# Varying a helical minibinder against a DUF4304 protein

Target, a DUF4304 domain-containing protein from Flavobacteriaceae: MPCYKEFPEQVKNLSSEFMDDNKLSLSEIKNDYYVRFSSNDWNVVFLCEYGAIEVNLINIKDGYQYELSSIFEDLKPESNMIQEFAKNAWSSEDSIEFWIEVLTEFYPFFIKQYKNLKEQISKHRTRSYLLIEFALKNGSKSLKSEFTWSNDNWIEKASKEYIKKKN

Starting 79-residue minibinder: DLEKLAQKLLDLFKDLAELGNSEAKKFLRKVIQYKNYKKNEAKENGEEFDEEAVEKIIKEMVKEKLESLEKKIEKLKKQ

Predicted structure:
């Protein structure tokens, strides 16, 4: 679904300082919904769908794609930036500026530490997707009724139970 | 039948988000942003917000998200 015609120009104009600071150059625009910037090692993609703006980070060498909001929350659980954003109805320009703020804080750290973080990120993604699949098959009430809630315990229990059923 | 399934999936995403699942949180933020985008569009055009039409699109977003998740989960299991 298309977004709005000003989206690519807004991204280019608002992100220029961040992109210059991080050696990212505009490399592709697709209509009104997709803007990609590239360095030697990374693509940074701004997407607009249903009026919602999102950012993906793609490692060029290994081809892995990371949703910025997901990896930021996984690796920076103490930050409330995304939670505070979610509480408000923001204009398109305010949303672009918000994601640039997240990128400014997170992107240099992420690319510098990627080799060290890649395995941790993969484990978090695996746990998250297996929990979703378990919930799709069994309903989320089964999760709540069978697990004592804690940040670590219910994810691990769900993952182990799911793997046991597959084996 | 499909409308009923889409509502059940939306409710499931709400439960997953309450449990802290980042993918569910991200999806529900997208739904909220879409509603706000359509409310602002209606206001700018001097029109009433068409809640029924917006809810129909949200259910399509749920179906698209499910398909995307099923593909990602399938890839994850192959490796």
């Amino acid at each position: 679904m298309p977004c709005y015609k000003e989206f690519p120009e807004q991204v280019k104009n608002l992100s220029s300082e961040f992109m210059d600071d991080n050696k990212l150059s505009l490399s592709e625009i697709k209509n009104d919904y997709y803007v990609r910037f590239s360095s030697n090692d990374w693509n940074v993609v701004f997407l607009c769908e249903y009026g919602a703006i999102e950012v993906n980070l793609i490692n060029i060498k290994d081809g892995y794609q990371y949703e910025l909001s997901s990896i930021f929350e996984d690796l920076k659980p103490e930050s409330n930036m995304i939670q505070e954003f979610a509480k408000n109805a923001w204009s398109s320009e305010d949303s672009i500026e918000f994601w640039i703020e997240v990128l400014t804080e997170f992107y240099p750290f992420f690319i510098k530490q990627y080799k060290n973080l890649k395995e941790q990120i993969s484990k978090h993604r695996t746990r998250s997707y297996l929990l979703i699949e378990f919930a799709l098959k069994n309903g989320s009430k089964s999760l709540k009724s069978e697990f004592t809630w804690s940040n670590d315990n219910w994810i691990e229990k769900a993952s182990k139970e799911y793997i046991k059923k597959k084996n | 039948d499909l409308e009923k399934l889409a509502q059940k999936l939306l409710d499931l995403f709400k439960d997953l988000a309450e449990l802290g699942n980042s993918e569910a949180k991200k999806f529900l933020r997208k739904v909220i942003q879409y509603k706000n985008y359509k409310k602002n569009e209606a206001k700018e055009n001097g029109e009433e917000f068409d809640e029924e039409a917006v809810e129909k699109i949200i259910k399509e977003m749920v179906k698209e998200k499910l398909e995307s998740l099923e593909k990602k989960i399938e890839k994850l299991k192959k490796q």

Binder helices 1 and 3 meet a largely hydrophobic stretch of the target that includes Tyr129, Ile132, Leu136 and Leu143. Helix 2 runs past the target's acidic Glu49, Glu54, Glu67, Glu73 and Asp74 toward the loop bearing Tyr50 and Gly51.

All structures and binding outcomes here are computed predictions, not measurements. Each mutant is made from, and compared with, the current lead, initially the starting design.

## 1. L12E, E18L, L19E

Together, L12E, E18L and L19E are predicted to diminish binding. Binder Leu12 touches target Ala135 and Leu136, and Leu19 touches target Leu143. The glutamates trade these contacts for hydrogen bonds to target Ser140 and a salt bridge to Lys144, probably poor compensation for hydrophobic packing. Binder Leu18 finds no steady partner.

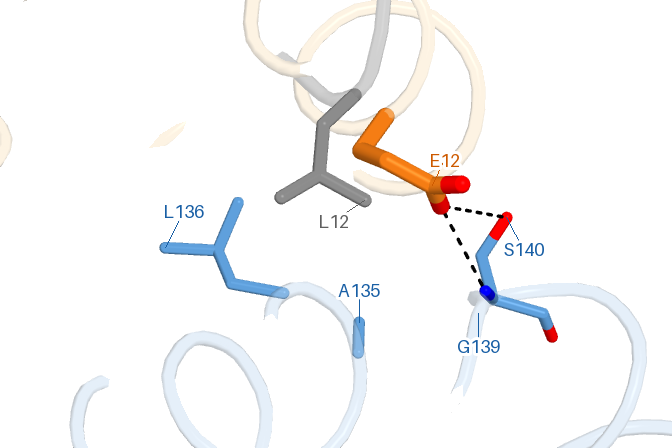
L12E, with the old side chain gray, the new one orange, and target Ala135, Leu136, Gly139 and Ser140 blue. Each close-up shows one of several predicted models, with close polar atoms joined by dashes; the text follows the consensus of the predictions, so the two can differ.

## 2. L16K, Y34K, K77R

The L16K, Y34K, K77R mutant ranks far lower, and cannot be placed reliably on the target. Binder Leu16 normally nestles among target Leu131, Ile132, Ala135 and Leu143. Burying a charge there is the likeliest problem, although Y34K also removes a ring from against target Tyr50.

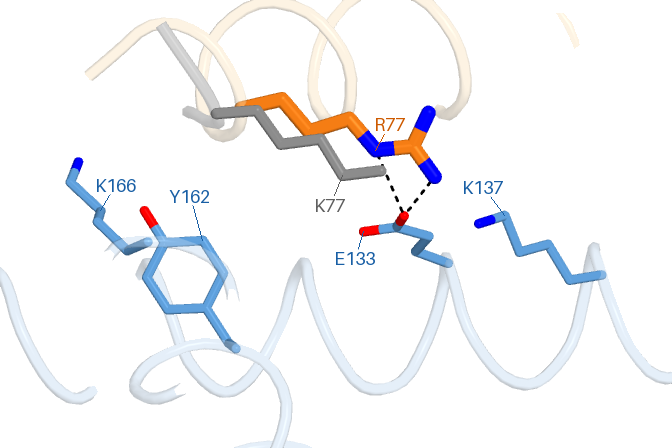
K77R with target Glu133, Lys137, Tyr162 and Lys166.

## 3. K25R, K26R, K43E

With K25R, K26R and K43E, the design is predicted to bind better and becomes the current lead. Binder Arg25 reaches target Gln83, while Arg26 keeps the salt bridge to target Glu54 but not to Glu67. Binder position 43 has no steady contact before or after. These contacts do not clearly explain the gain.

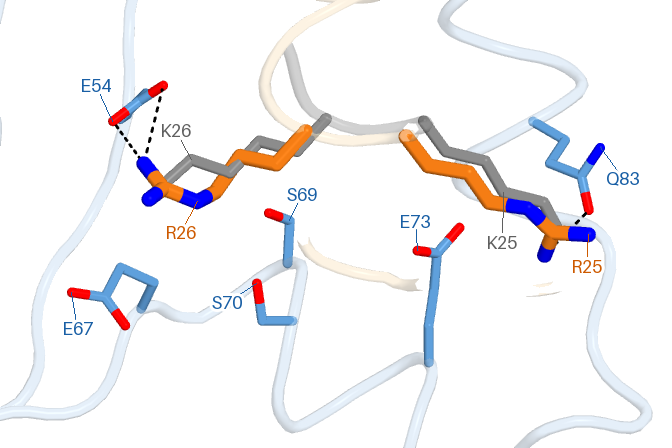
K26R and K25R with target Glu54, Glu67, Glu73 and Gln83.

## 4. E23Q, R26Y, Y37V

Combining E23Q, R26Y and Y37V is predicted to be very damaging. Binder Gln23 removes a negative charge near target Glu67, but Tyr26 gives up the salt bridge to target Glu54, and the short Val37 hardly reaches target Gly51. These losses may outweigh the relieved repulsion.

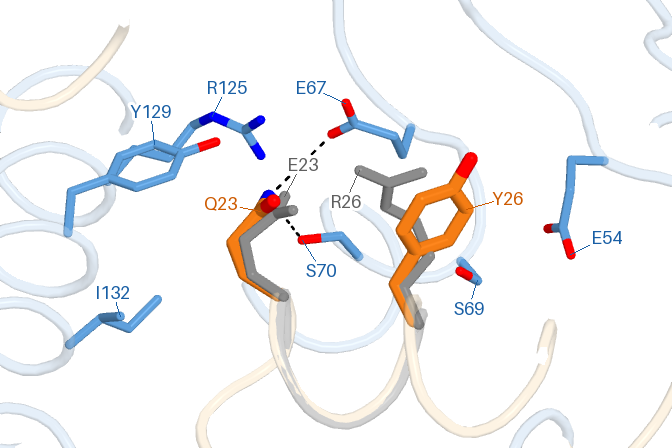
E23Q and R26Y with target Glu54, Glu67, Ser70 and Tyr129.

## 5. L19Y, Q33W, Y37H

The mutant carrying L19Y, Q33W and Y37H ranks lower. Binder Tyr19 still meets target Leu143, and Trp33 spreads over target Gly51, Ala52 and Ala89, hydrogen bonding to the Trp90 backbone. Binder His37, however, leaves target Gly51, which may cost more than the tryptophan adds.

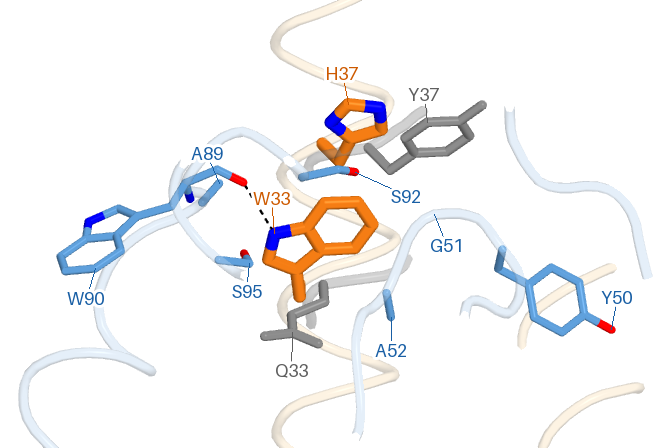
Q33W and Y37H with target Gly51, Ala52, Ala89 and Trp90.

## 6. R26Y, Y34I, L66F

R26Y, Y34I and L66F give a design predicted to bind worse. Binder Ile34 and Phe66 retain their target partners, Tyr50 and Leu136. Binder Tyr26 hydrogen bonds to target Glu54, whose salt bridge passes to binder Lys30. Even so, losing a positive charge over this acidic surface may hurt.

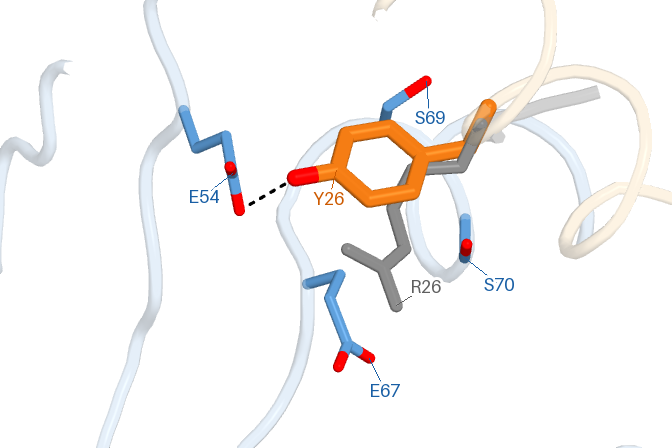
R26Y with target Glu54, Glu67, Ser69 and Ser70.

## 7. R26V, K30T, Y37M

With R26V, K30T and Y37M, predicted binding falls steeply. Binder Met37 still covers target Gly51, but Val26 and Thr30 forfeit the salt bridges to target Glu54 and Glu49. The threonine's hydrogen bond to Glu54 seems an inadequate substitute for complementary charge.

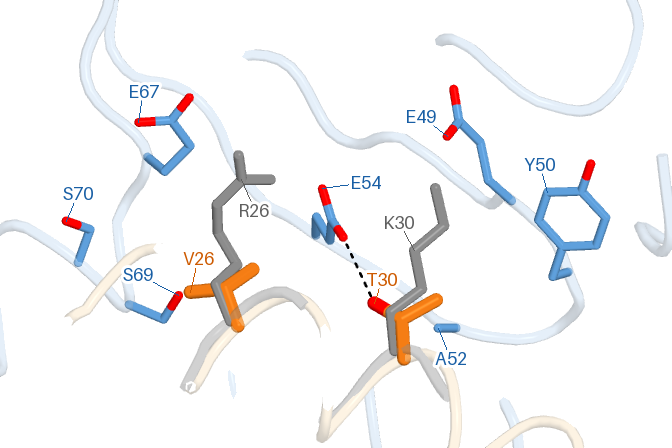
K30T and R26V with target Glu49, Glu54, Glu67 and Ser69.

## 8. E23P, R25K, K72Q

E23P, R25K and K72Q are predicted to boost binding, making this the current lead, with K26R and K43E retained. Binder Pro23 rests on target Ser128 and Tyr129 and removes an acid near Glu67. It sits at the start of helix 2, where proline is easily accommodated. The restored binder Lys25 pairs with target Glu73, as does binder Arg29, while Gln72 stays on target Tyr129. Binder Arg26 swaps its bridge to target Glu54 for a hydrogen bond to Ser70. Reduced repulsion plausibly helps, but no change is tested alone.

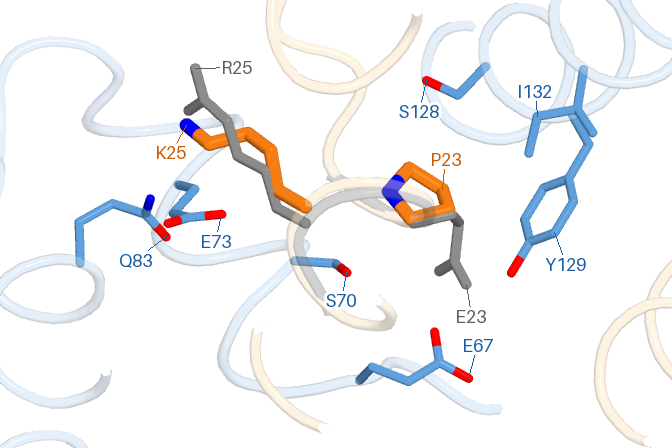
E23P and R25K with target Glu67, Glu73, Ser128 and Tyr129.

## 9. K25W, Y37L, E64Y

The K25W, Y37L, E64Y combination ranks much lower. Binder Trp25 lies against target Ser69 and Phe85 but cannot form a salt bridge with Glu73. Binder Leu37 only grazes the target loop, and Tyr64 loses the hydrogen bond to target Tyr50. Any of these could contribute.

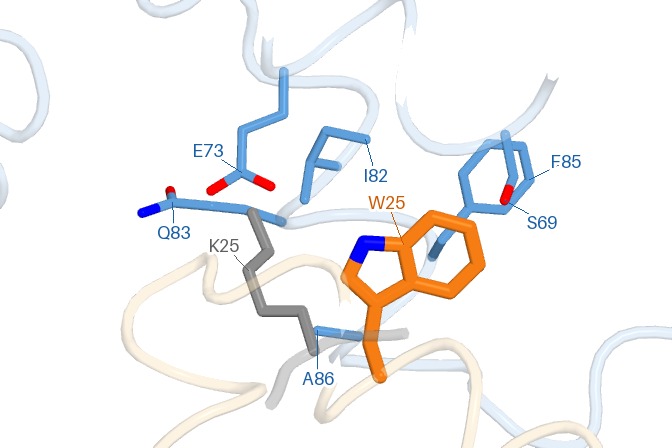
K25W with target Ser69, Glu73, Gln83 and Phe85.

## 10. K25H, R26Y, Y34W

Introducing K25H, R26Y and Y34W is predicted to diminish binding sharply. Binder His25 hydrogen bonds to target Glu73, which loses its salt bridges to the binder, and Tyr26 removes more positive charge. Binder Trp34 stays on target Tyr50, but that residue's hydrogen bond to binder Glu64 disappears, perhaps through crowding.

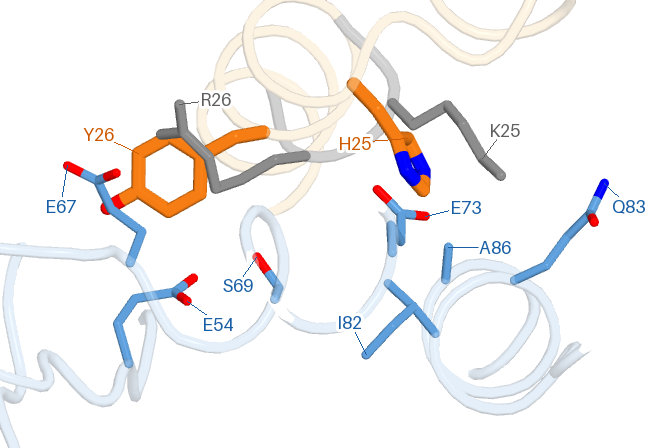
R26Y and K25H with target Glu54, Glu67 and Glu73.

## 11. N36S, N40Q, E64Q

N36S, N40Q and E64Q send the design far down the ranking. Binder Ser36 loses touch with target Ala89, Gln40 has no steady partner, and Gln64 keeps the hydrogen bond to target Tyr50. Further away, binder Ser22 leaves target Ser70 and Asp74, suggesting that helix 2 shifts. The local contacts hardly explain so large a drop.

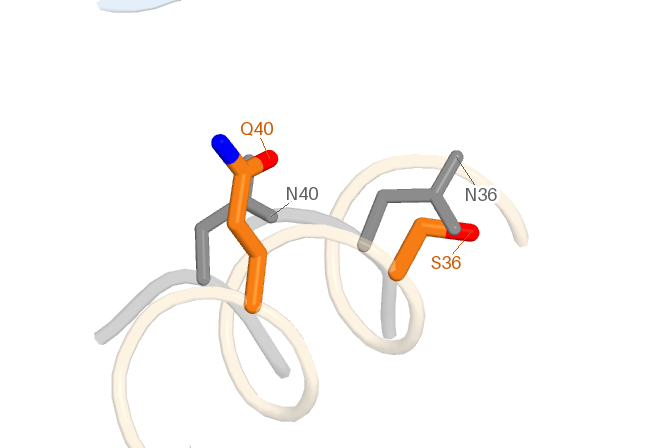
N36S and N40Q, with the old binder laid onto the new pose and no target residue near enough to draw.

## 12. R26Y, K30R, L76M

The R26Y, K30R, L76M mutant is predicted to bind worse. Binder Tyr26 loses the hydrogen bond to target Ser70, and Arg30 switches from target Glu49 to Glu54. Binder Met76 adds contacts with target Arg125 and Thr126, apparently too little to offset the changes in helix 2.

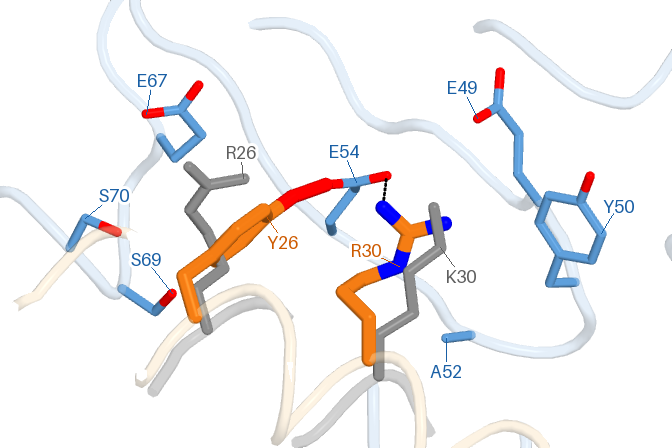
K30R and R26Y with target Glu49, Glu54, Glu67 and Ser70.

## 13. S22T, Y37F, L69N

With S22T, Y37F and L69N, the design ranks lower. Binder Thr22 keeps the hydrogen bond to target Asp74, and Phe37 still covers target Gly51. The likelier liability is binder Asn69, which puts a polar amide against target Ile132 and no longer reaches Tyr129.

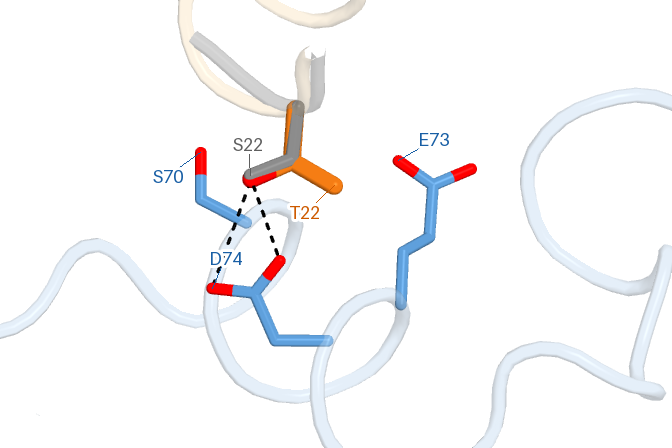
S22T with target Ser70, Glu73 and Asp74.

## 14. L16F, R26K, Q72M

L16F, R26K and Q72M are predicted to be strongly damaging. Yet binder Phe16 and Met72 keep their partners, and Lys26 bridges to target Glu54 and Glu67. Binder Leu19 and Leu66 do lose target Leu143 and Leu136, so the bulkier ring may wedge the hydrophobic surfaces apart.

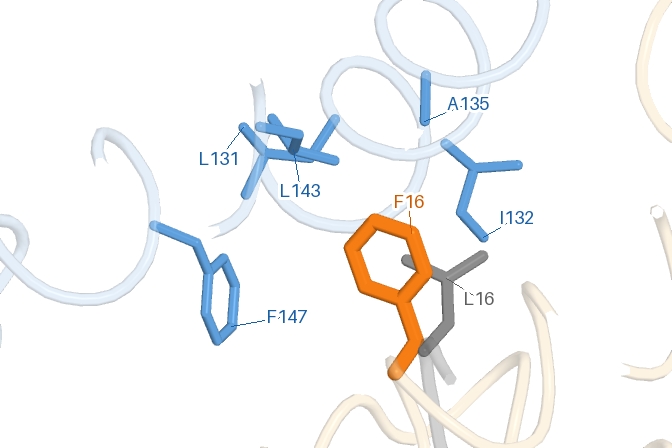
L16F with target Leu131, Ile132, Ala135 and Leu143.

## 15. L12W, S22A, I73R

After L12W, S22A and I73R, predicted binding is much weaker. Binder Trp12 leaves target Ala135, and Ala22 lacks the hydroxyl that bonds to target Asp74. Binder Arg73 abandons target Tyr129 and takes over target Glu133 from binder Lys77, so its salt bridge probably adds little.

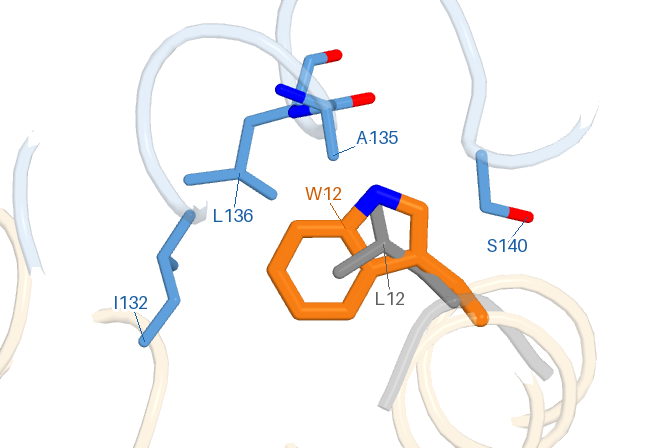
L12W with target Ile132, Ala135, Leu136 and Ser140.

## 16. L19K, K25F, I57V

The L19K, K25F, I57V mutant ranks far below the current lead. Binder Lys19 brings a charge to hydrophobic target Leu143, while Phe25 removes one from beside target Glu73. Both look like chemical mismatches. The shorter binder Val57 also loses target Met1.

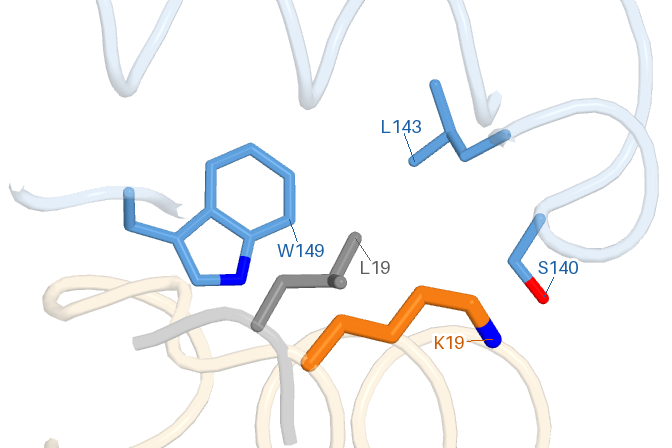
L19K with target Ser140, Leu143 and Trp149.

## 17. P23I, R29T, K30L

P23I, R29T and K30L are predicted to weaken binding greatly. Binder Ile23 gains target Ile132, but Thr29 loses arginine's salt bridge to target Glu73 and hydrogen bonds to Ser69 and Gln83. Binder Leu30 cannot pair with target Glu49. These polar losses probably dominate.

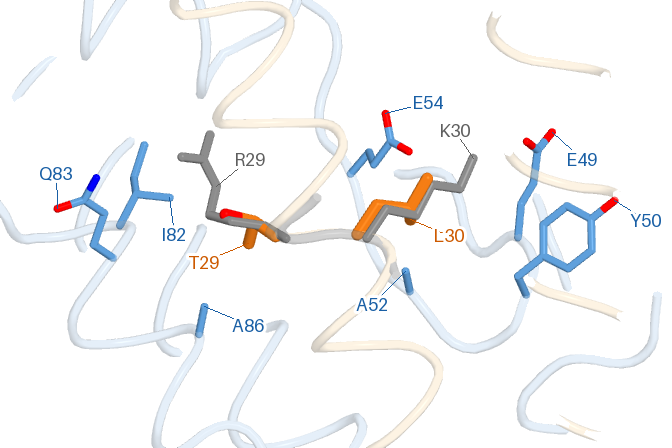
R29T and K30L with target Glu49, Ala52, Gln83 and Ala86.

## 18. R29L, Q72N, L76M

With R29L, Q72N and L76M, the design is predicted to bind far worse. Binder Asn72 and Met76 both stay on target Tyr129. Binder Leu29 leans on target Phe85 and Ala86 but cannot reproduce arginine's polar network, again the likely cost.

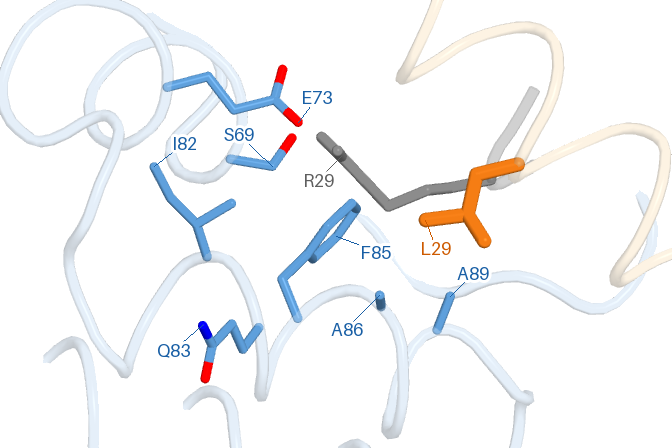
R29L with target Ser69, Glu73, Gln83, Phe85 and Ala86.

## What this target wants

Mutant 8 is the best overall. It differs from the start by E23P, K26R, K43E and K72Q, ranks far higher, and has a confidently predicted interface.

Final sequence: DLEKLAQKLLDLFKDLAELGNSPAKRFLRKVIQYKNYKKNEAEENGEEFDEEAVEKIIKEMVKEKLESLEKQIEKLKKQ

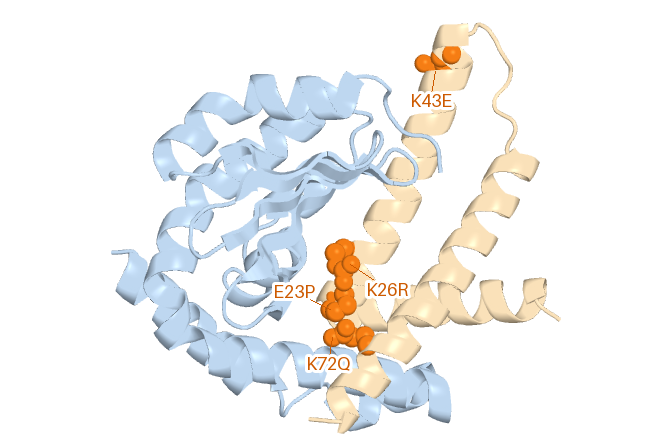
The final complex, with the target pale blue, the binder pale orange and side chains that differ from the start as orange spheres.

Because the changes come in groups, preferences at single positions are inferences. Against the target's hydrophobic stretch, the predictions favor medium-sized aliphatic side chains: binder Leu12, Leu16, Leu19, Leu66, Leu69 and Ile73. Over its acidic surface they favor binder Lys25, Arg26, Arg29 and Lys30, with a hydroxyl at 22 and an uncharged proline at 23. Around target Tyr50 and Gly51, they favor keeping binder Tyr34 and Tyr37 for packing and Glu64 for its hydrogen bond.

The predictions disfavor adding charge or bulk to the binder's hydrophobic patch, and replacing the basic residues of helix 2 that face the target with neutral ones, even when the replacements make new contacts.